Biochemist: The target is a LuxR family transcriptional regulator from Rhodospirillales. Its mostly helical site mixes many arginines with a few acidic and small hydrophobic side chains. How does a binder satisfy those charges while covering the greasy parts?

Target: MHQNAAVAASPSGPVAPPPPPRLTPRERQCLSLLGQGLLNKAIAHELGIARVTVDVHIASARRRLGARTREQALVKALRLDLIEVP

Starting 91-residue minibinder: MEEEDAVEFLREILEEIDFDDRIEDAEEKGEDELVKLLAEVKEAPETRSSSILALLYRFLKEQLDPNKPDAREPLEAIERAFEAYERELEQ

Folding the sequences together gives this model.
Amino acid sequence: MHQNAAVAASPSGPVAPPPPPRLTPRERQCLSLLGQGLLNKAIAHELGIARVTVDVHIASARRRLGARTREQALVKALRLDLIEVP
Amino acid sequence: MEEEDAVEFLREILEEIDFDDRIEDAEEKGEDELVKLLAEVKEAPETRSSSILALLYRFLKEQLDPNKPDAREPLEAIERAFEAYERELEQ
């Protein structure tokens, strides 16, 4: 059992499904701008924050959504109604 | 965050960094040591070397004001990842 933190709370039978992923307001802002076609440098400029801060927010969003790529994170966030792309 | 999760998160942050853009910026500013560090990490992104962590620390310390609220969470995440990585190296 080397995936100790990933062992869900279902050792013996059905349990309530895990809550859906949640994104912070900054993570949502970053993904929404990504969906508008902005790369991380442009996202940082738009939000008035450091580029590395955007890098961390998108990486965190990918992890929260279980996404292997930033594009997969965008798709998952849209499917789950966590963000809107105007 | 667990140690394995912290190291994996650090790798995911590195994947989001646009190294070519950052190298070009550092070259324009004459930051020769930063150019070398970026190139080292770009060429060996799979390594868990101290160079990767030093680069991330340098980025966060130089580009974030630690007194601003939006800088604190990313800095704390990197510090936890750095501590977890150091513990792995001692084994």

Structural biologist: We can compare candidates, each made from the current lead. Every structure and outcome here comes from computational prediction, with nothing measured in a lab.

Biochemist: What does the binder mutation D21W do?

Structural biologist: Asp21, in helix 2, forms salt bridges with the target's Lys41 and Arg51. Predicted binding is far weaker with tryptophan. No reliable pose emerges, but a bulky ring plausibly fits badly between these charged groups.

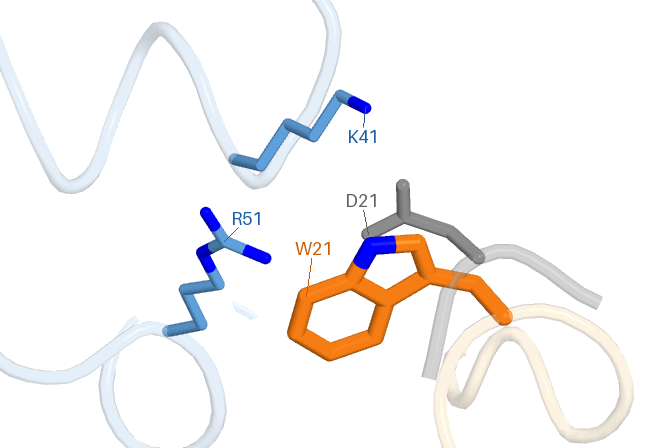
D21W beside target Lys41 and Arg51, with the old side chain gray, the new one orange and target residues blue. These views use one predicted model apiece and draw its polar contacts as dashes; the text goes by what most predictions agree on, which may be fewer bonds.

Biochemist: And D21N, removing the same salt bridges?

Structural biologist: That is predicted to be neutral. Asn21 hydrogen-bonds to the target's Arg51, so a small polar group seems sufficient. The starting design stays.

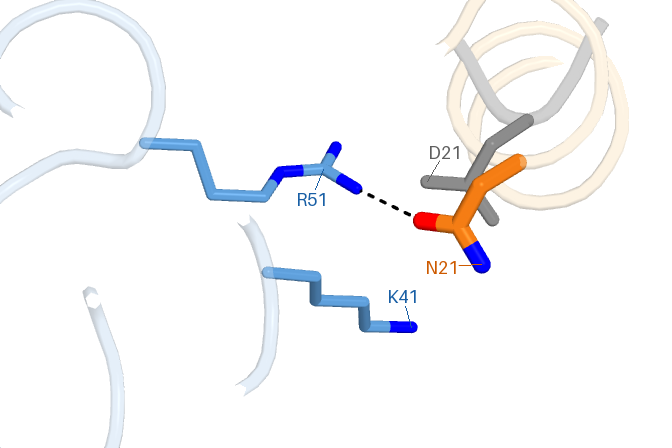
D21N with target Lys41 and Arg51.

Biochemist: What about E16L in helix 1?

Structural biologist: Glu16 pairs with the target's Arg62 and Arg70, hydrogen-bonds to Asn40 and lies against Asp55, Ile58 and Ala59. The candidate ranks far lower, without a dependable pose. Leucine presumably leaves those polar partners unsatisfied.

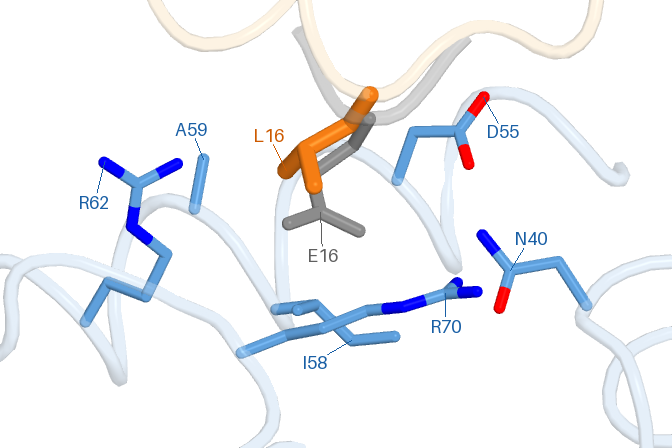
E16L with target Asn40, Asp55, Ile58, Ala59, Arg62 and Arg70.

Biochemist: E2F, near the binder's N-terminus?

Structural biologist: Glu2 sits in a loop with no lasting target contact. The ranking is essentially unchanged. Phenylalanine finds no partner either, and is not kept.

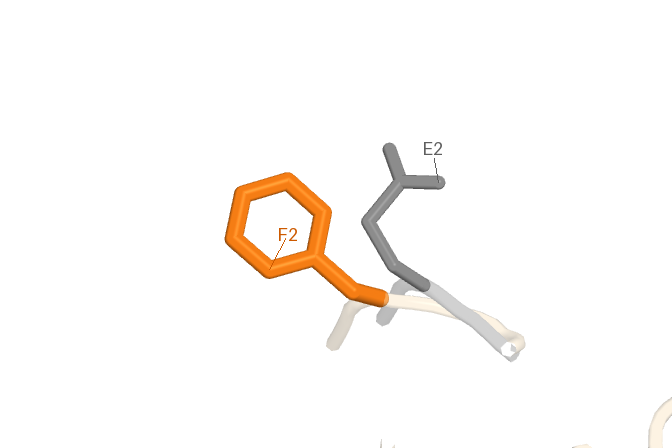
E2F, with the old binder overlaid on the new pose and no target residue nearby.

Biochemist: How about L64I together with E73D?

Structural biologist: Leu64, in a loop, rests on the target's Val52 and Thr53, while Glu73, in helix 5, grazes Arg64. The pair is neutral in silico. Neither replacement holds a steady contact, though the binder's Pro74 gains one with target Thr53, perhaps compensating. Neither is kept.

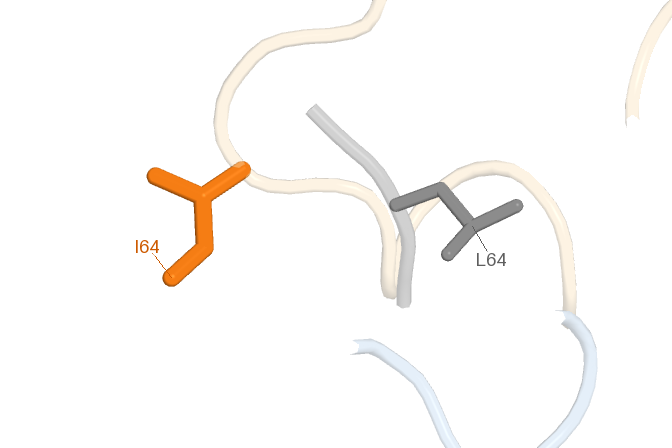
L64I, with the old binder overlaid on the new pose and no target residue nearby.

Biochemist: And R22Y with A77L?

Structural biologist: Arg22, in helix 2, forms a salt bridge with the target's Asp55 but sits near its likewise positive Arg51. Ala77, in helix 5, has no steady contact. This candidate outperforms the start in silico and becomes the current lead. Tyr22 lies against Arg51 and hydrogen-bonds to Asp55 and the Val52 backbone, while Leu77 brushes the target's Val56 and Ser60. Relieving repulsion while keeping a bond to Asp55 may explain it, but neither mutation is tested alone.

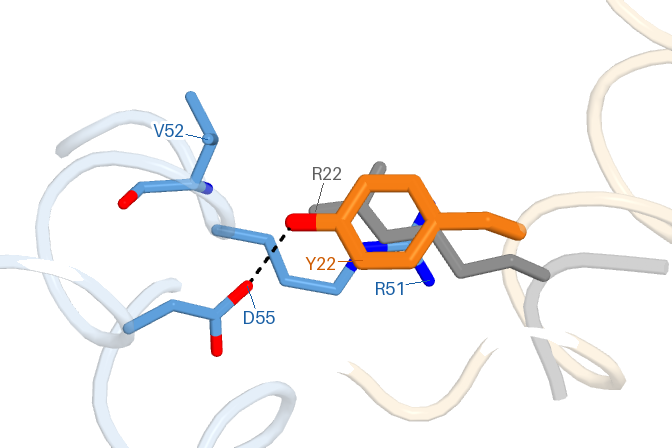
R22Y with target Arg51, Val52 and Asp55.

Biochemist: What does E12N do?

Structural biologist: In the current lead, Glu12 of helix 1 leans on the target's Arg62. The mutation is predicted to be beneficial and is carried forward. Asn12 nestles against Ala59 and Arg62, hydrogen-bonding to the former's backbone and to the arginine. The shorter amide probably suits this spot because it can donate hydrogen bonds as well as accept them.

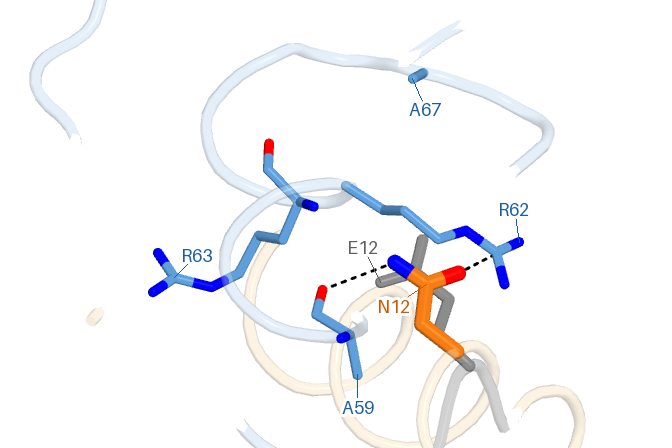
E12N with target Ala59, Arg62, Arg63 and Ala67.

Biochemist: What about D5F plus D21G?

Structural biologist: Asp5, in helix 1, touches the target's Arg63, and Asp21 still bridges Lys41 and Arg51. Predicted binding is weaker. Phe5 keeps the Arg63 contact, but Gly21 hardly reaches Arg51. Glycine offers no polar side chain and may loosen the helix, although either mutation could be responsible.

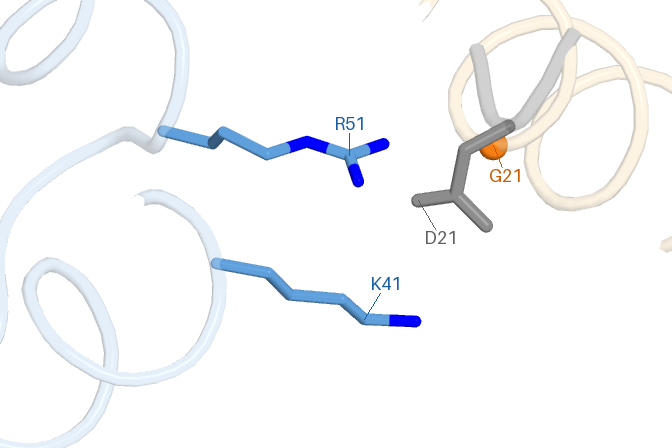
D21G with target Lys41 and Arg51.

Biochemist: And L64K?

Structural biologist: Leu64 now rests on just Val52 of the target. The mutation is predicted to be strongly deleterious. Lys64 makes no stable contact, and the binder's Glu73 loses its hold on target Thr24 and His57. Isoleucine also lost contact here without a penalty, so I suspect the positive charge disturbs the loop or clashes with this basic surface.

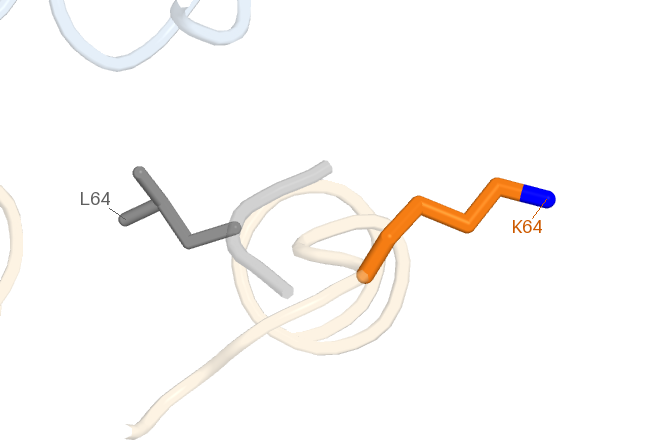
L64K, with the old binder overlaid on the new pose and no target residue nearby.

Biochemist: Back at position 16, how does E16H fare?

Structural biologist: Glu16 still ties together the target's Asn40, Arg62 and Arg70. The candidate underperforms by a wide margin in silico. His16 touches Asp55, Ile58 and Arg70 but forms neither the salt bridges nor the hydrogen bond, and the binder's Phe9 and Asn12 lose contacts too. Taken with leucine, this suggests the carboxylate is what matters.

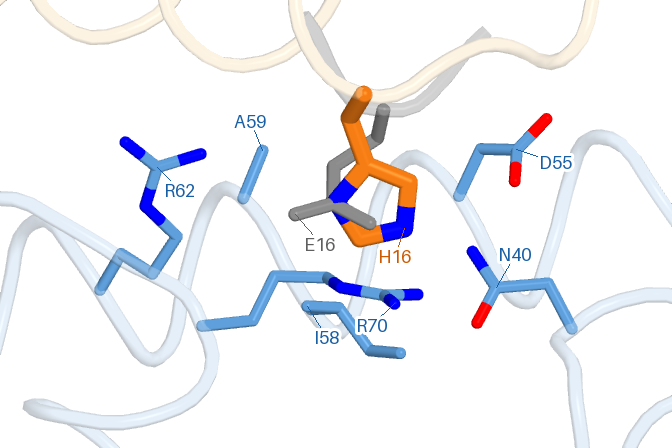
E16H with target Asn40, Asp55, Ile58, Ala59, Arg62 and Arg70.

Biochemist: What about E8I?

Structural biologist: Glu8, in helix 1, has no persistent target contact. The candidate ranks higher and becomes the current lead. Ile8 only skims the target's Arg63, so the contacts do not really explain the gain.

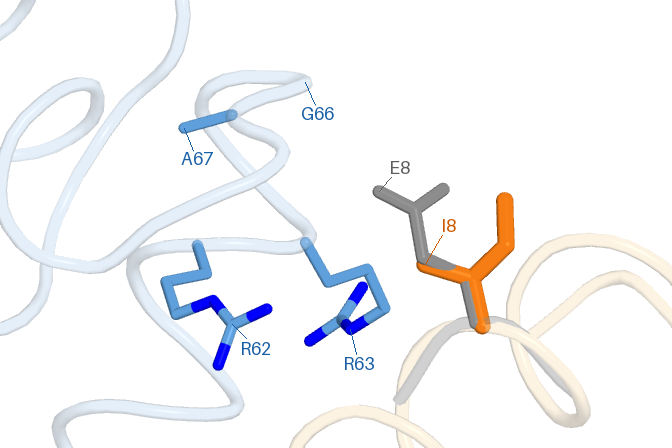
E8I with target Arg62, Arg63, Gly66 and Ala67.

Biochemist: And D5E?

Structural biologist: Asp5 lies against the target's Arg63. Predicted binding is about the same, so aspartate stays. Glu5 adds a salt bridge to that arginine, but such pairs often yield little when water competes for them.

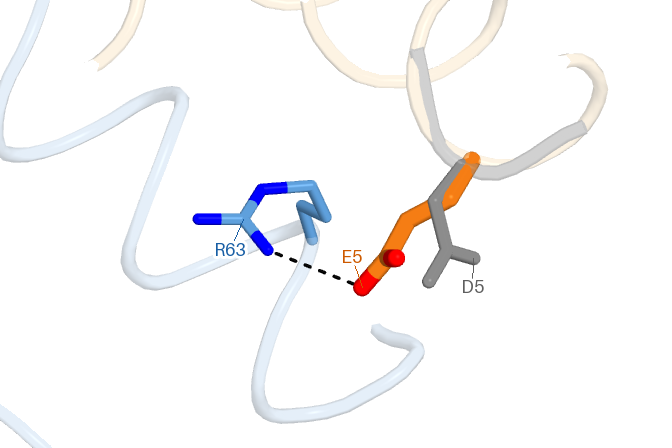
D5E with target Arg63.

Biochemist: What does F59Y do in helix 4?

Structural biologist: Phe59 has no steady contact with the target. The candidate ranks much lower. Tyr59 has none either, but the binder's Glu73 loses target Thr24 and His57, and Pro74 loses Thr53. The added hydroxyl may upset the binder's own packing and displace helix 5.

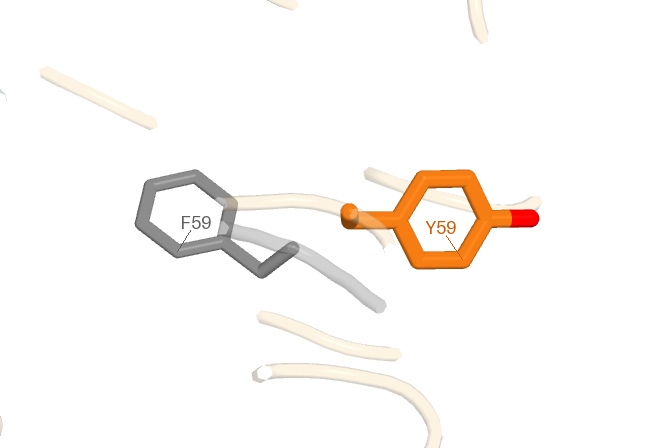
F59Y, with no target residue close enough to draw.

Biochemist: How about D21E with P74A?

Structural biologist: Asp21 pairs with the target's Lys41 and Arg51, and Pro74, in helix 5, sits against Thr53, Val56 and His57. The combination is predicted to be deleterious. Glu21 retains only Arg51, and Ala74 only Val56. Either loss could matter on this evidence.

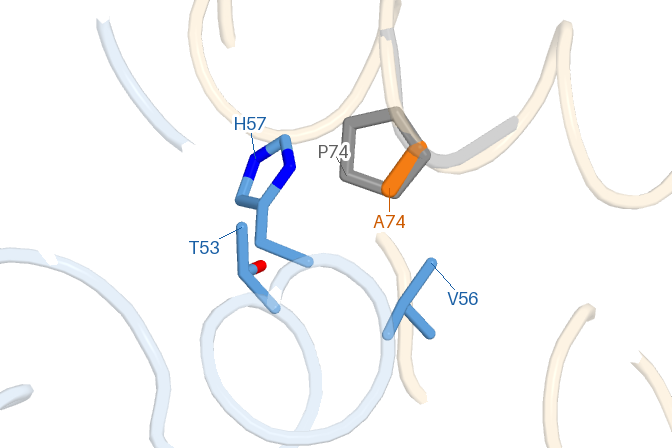
P74A with target Thr53, Val56 and His57.

Biochemist: And A71D?

Structural biologist: Ala71, also in helix 5, makes no regular target contact. The mutation is predicted to be neutral and is not kept. Asp71 hydrogen-bonds to the target's Thr53, perhaps just repaying the cost of shedding water.

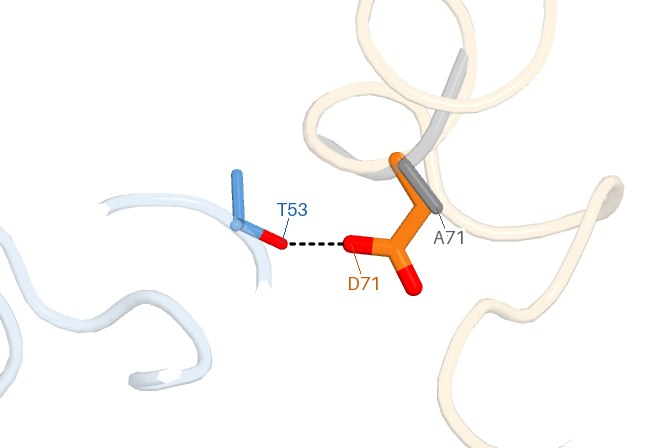
A71D with target Thr53.

Biochemist: What about the charge reversal R80E?

Structural biologist: Arg80, further along that helix, does not engage the target. The candidate ranks level with the current lead, which stays. Glu80 finds no partner either, so extra negative charge here seems to offer nothing.

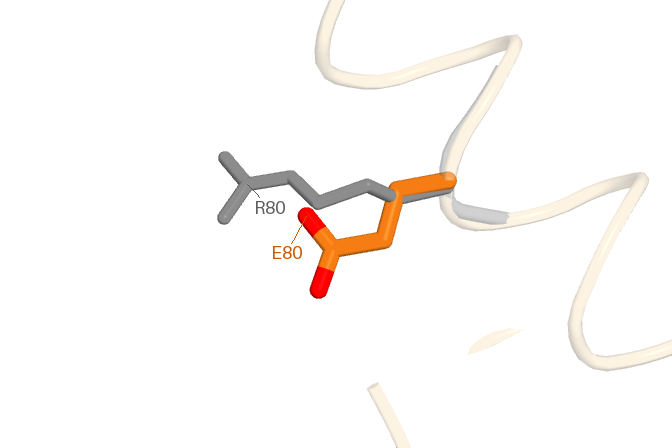
R80E, with no target residue close enough to draw.

Biochemist: And D21E alone?

Structural biologist: It again replaces the aspartate bridging target Lys41 and Arg51. Predicted binding is essentially unchanged, so aspartate stays. Glu21 pairs only with Arg51, which apparently suffices. That points to P74A as the cause of the earlier double mutant's decline, probably through lost packing.

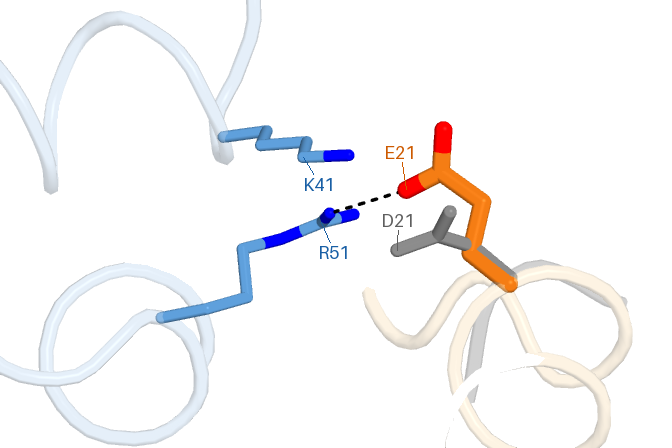
D21E with target Lys41 and Arg51.

Biochemist: Which design comes out best overall?

Structural biologist: The one carrying R22Y, A77L, E12N and E8I. It ranks far above the start, with a confidently predicted interface.

Final design: MEEEDAVIFLRNILEEIDFDDYIEDAEEKGEDELVKLLAEVKEAPETRSSSILALLYRFLKEQLDPNKPDAREPLELIERAFEAYERELEQ

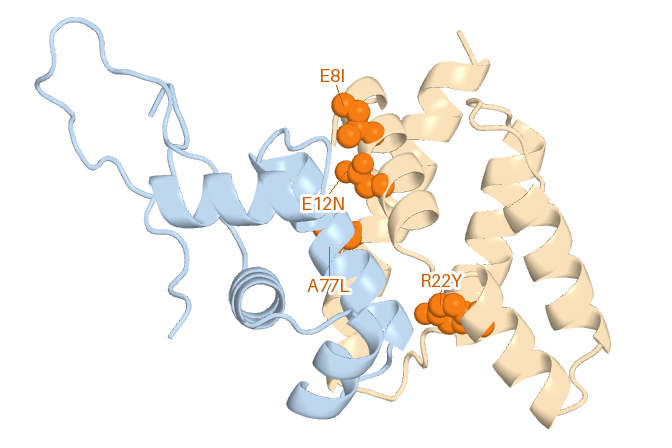
The final complex, with the target pale blue, the binder pale orange and side chains that differ from the start as orange spheres.

Biochemist: So what does this target want from a binder?

Structural biologist: The predictions favor a carboxylate at binder position 16, meeting the target's Asn40, Arg62 and Arg70, and a short amide at 12, bonding to Arg62 and the Ala59 backbone. Position 21 accepts aspartate, asparagine or glutamate facing Arg51. Tyrosine at 22, introduced with leucine at 77, appears to suit Arg51, Val52 and Asp55. Isoleucine is favored at 8, for unclear reasons.

The binder's Phe9 and Pro74 cover the patch around target Val56, and Leu64 covers Val52. The predictions argue against losing the acid at 16, tryptophan at 21, lysine at 64, tyrosine at 59 and probably alanine at 74. Extra polar contacts from positions 5 and 71 bring no predicted gain.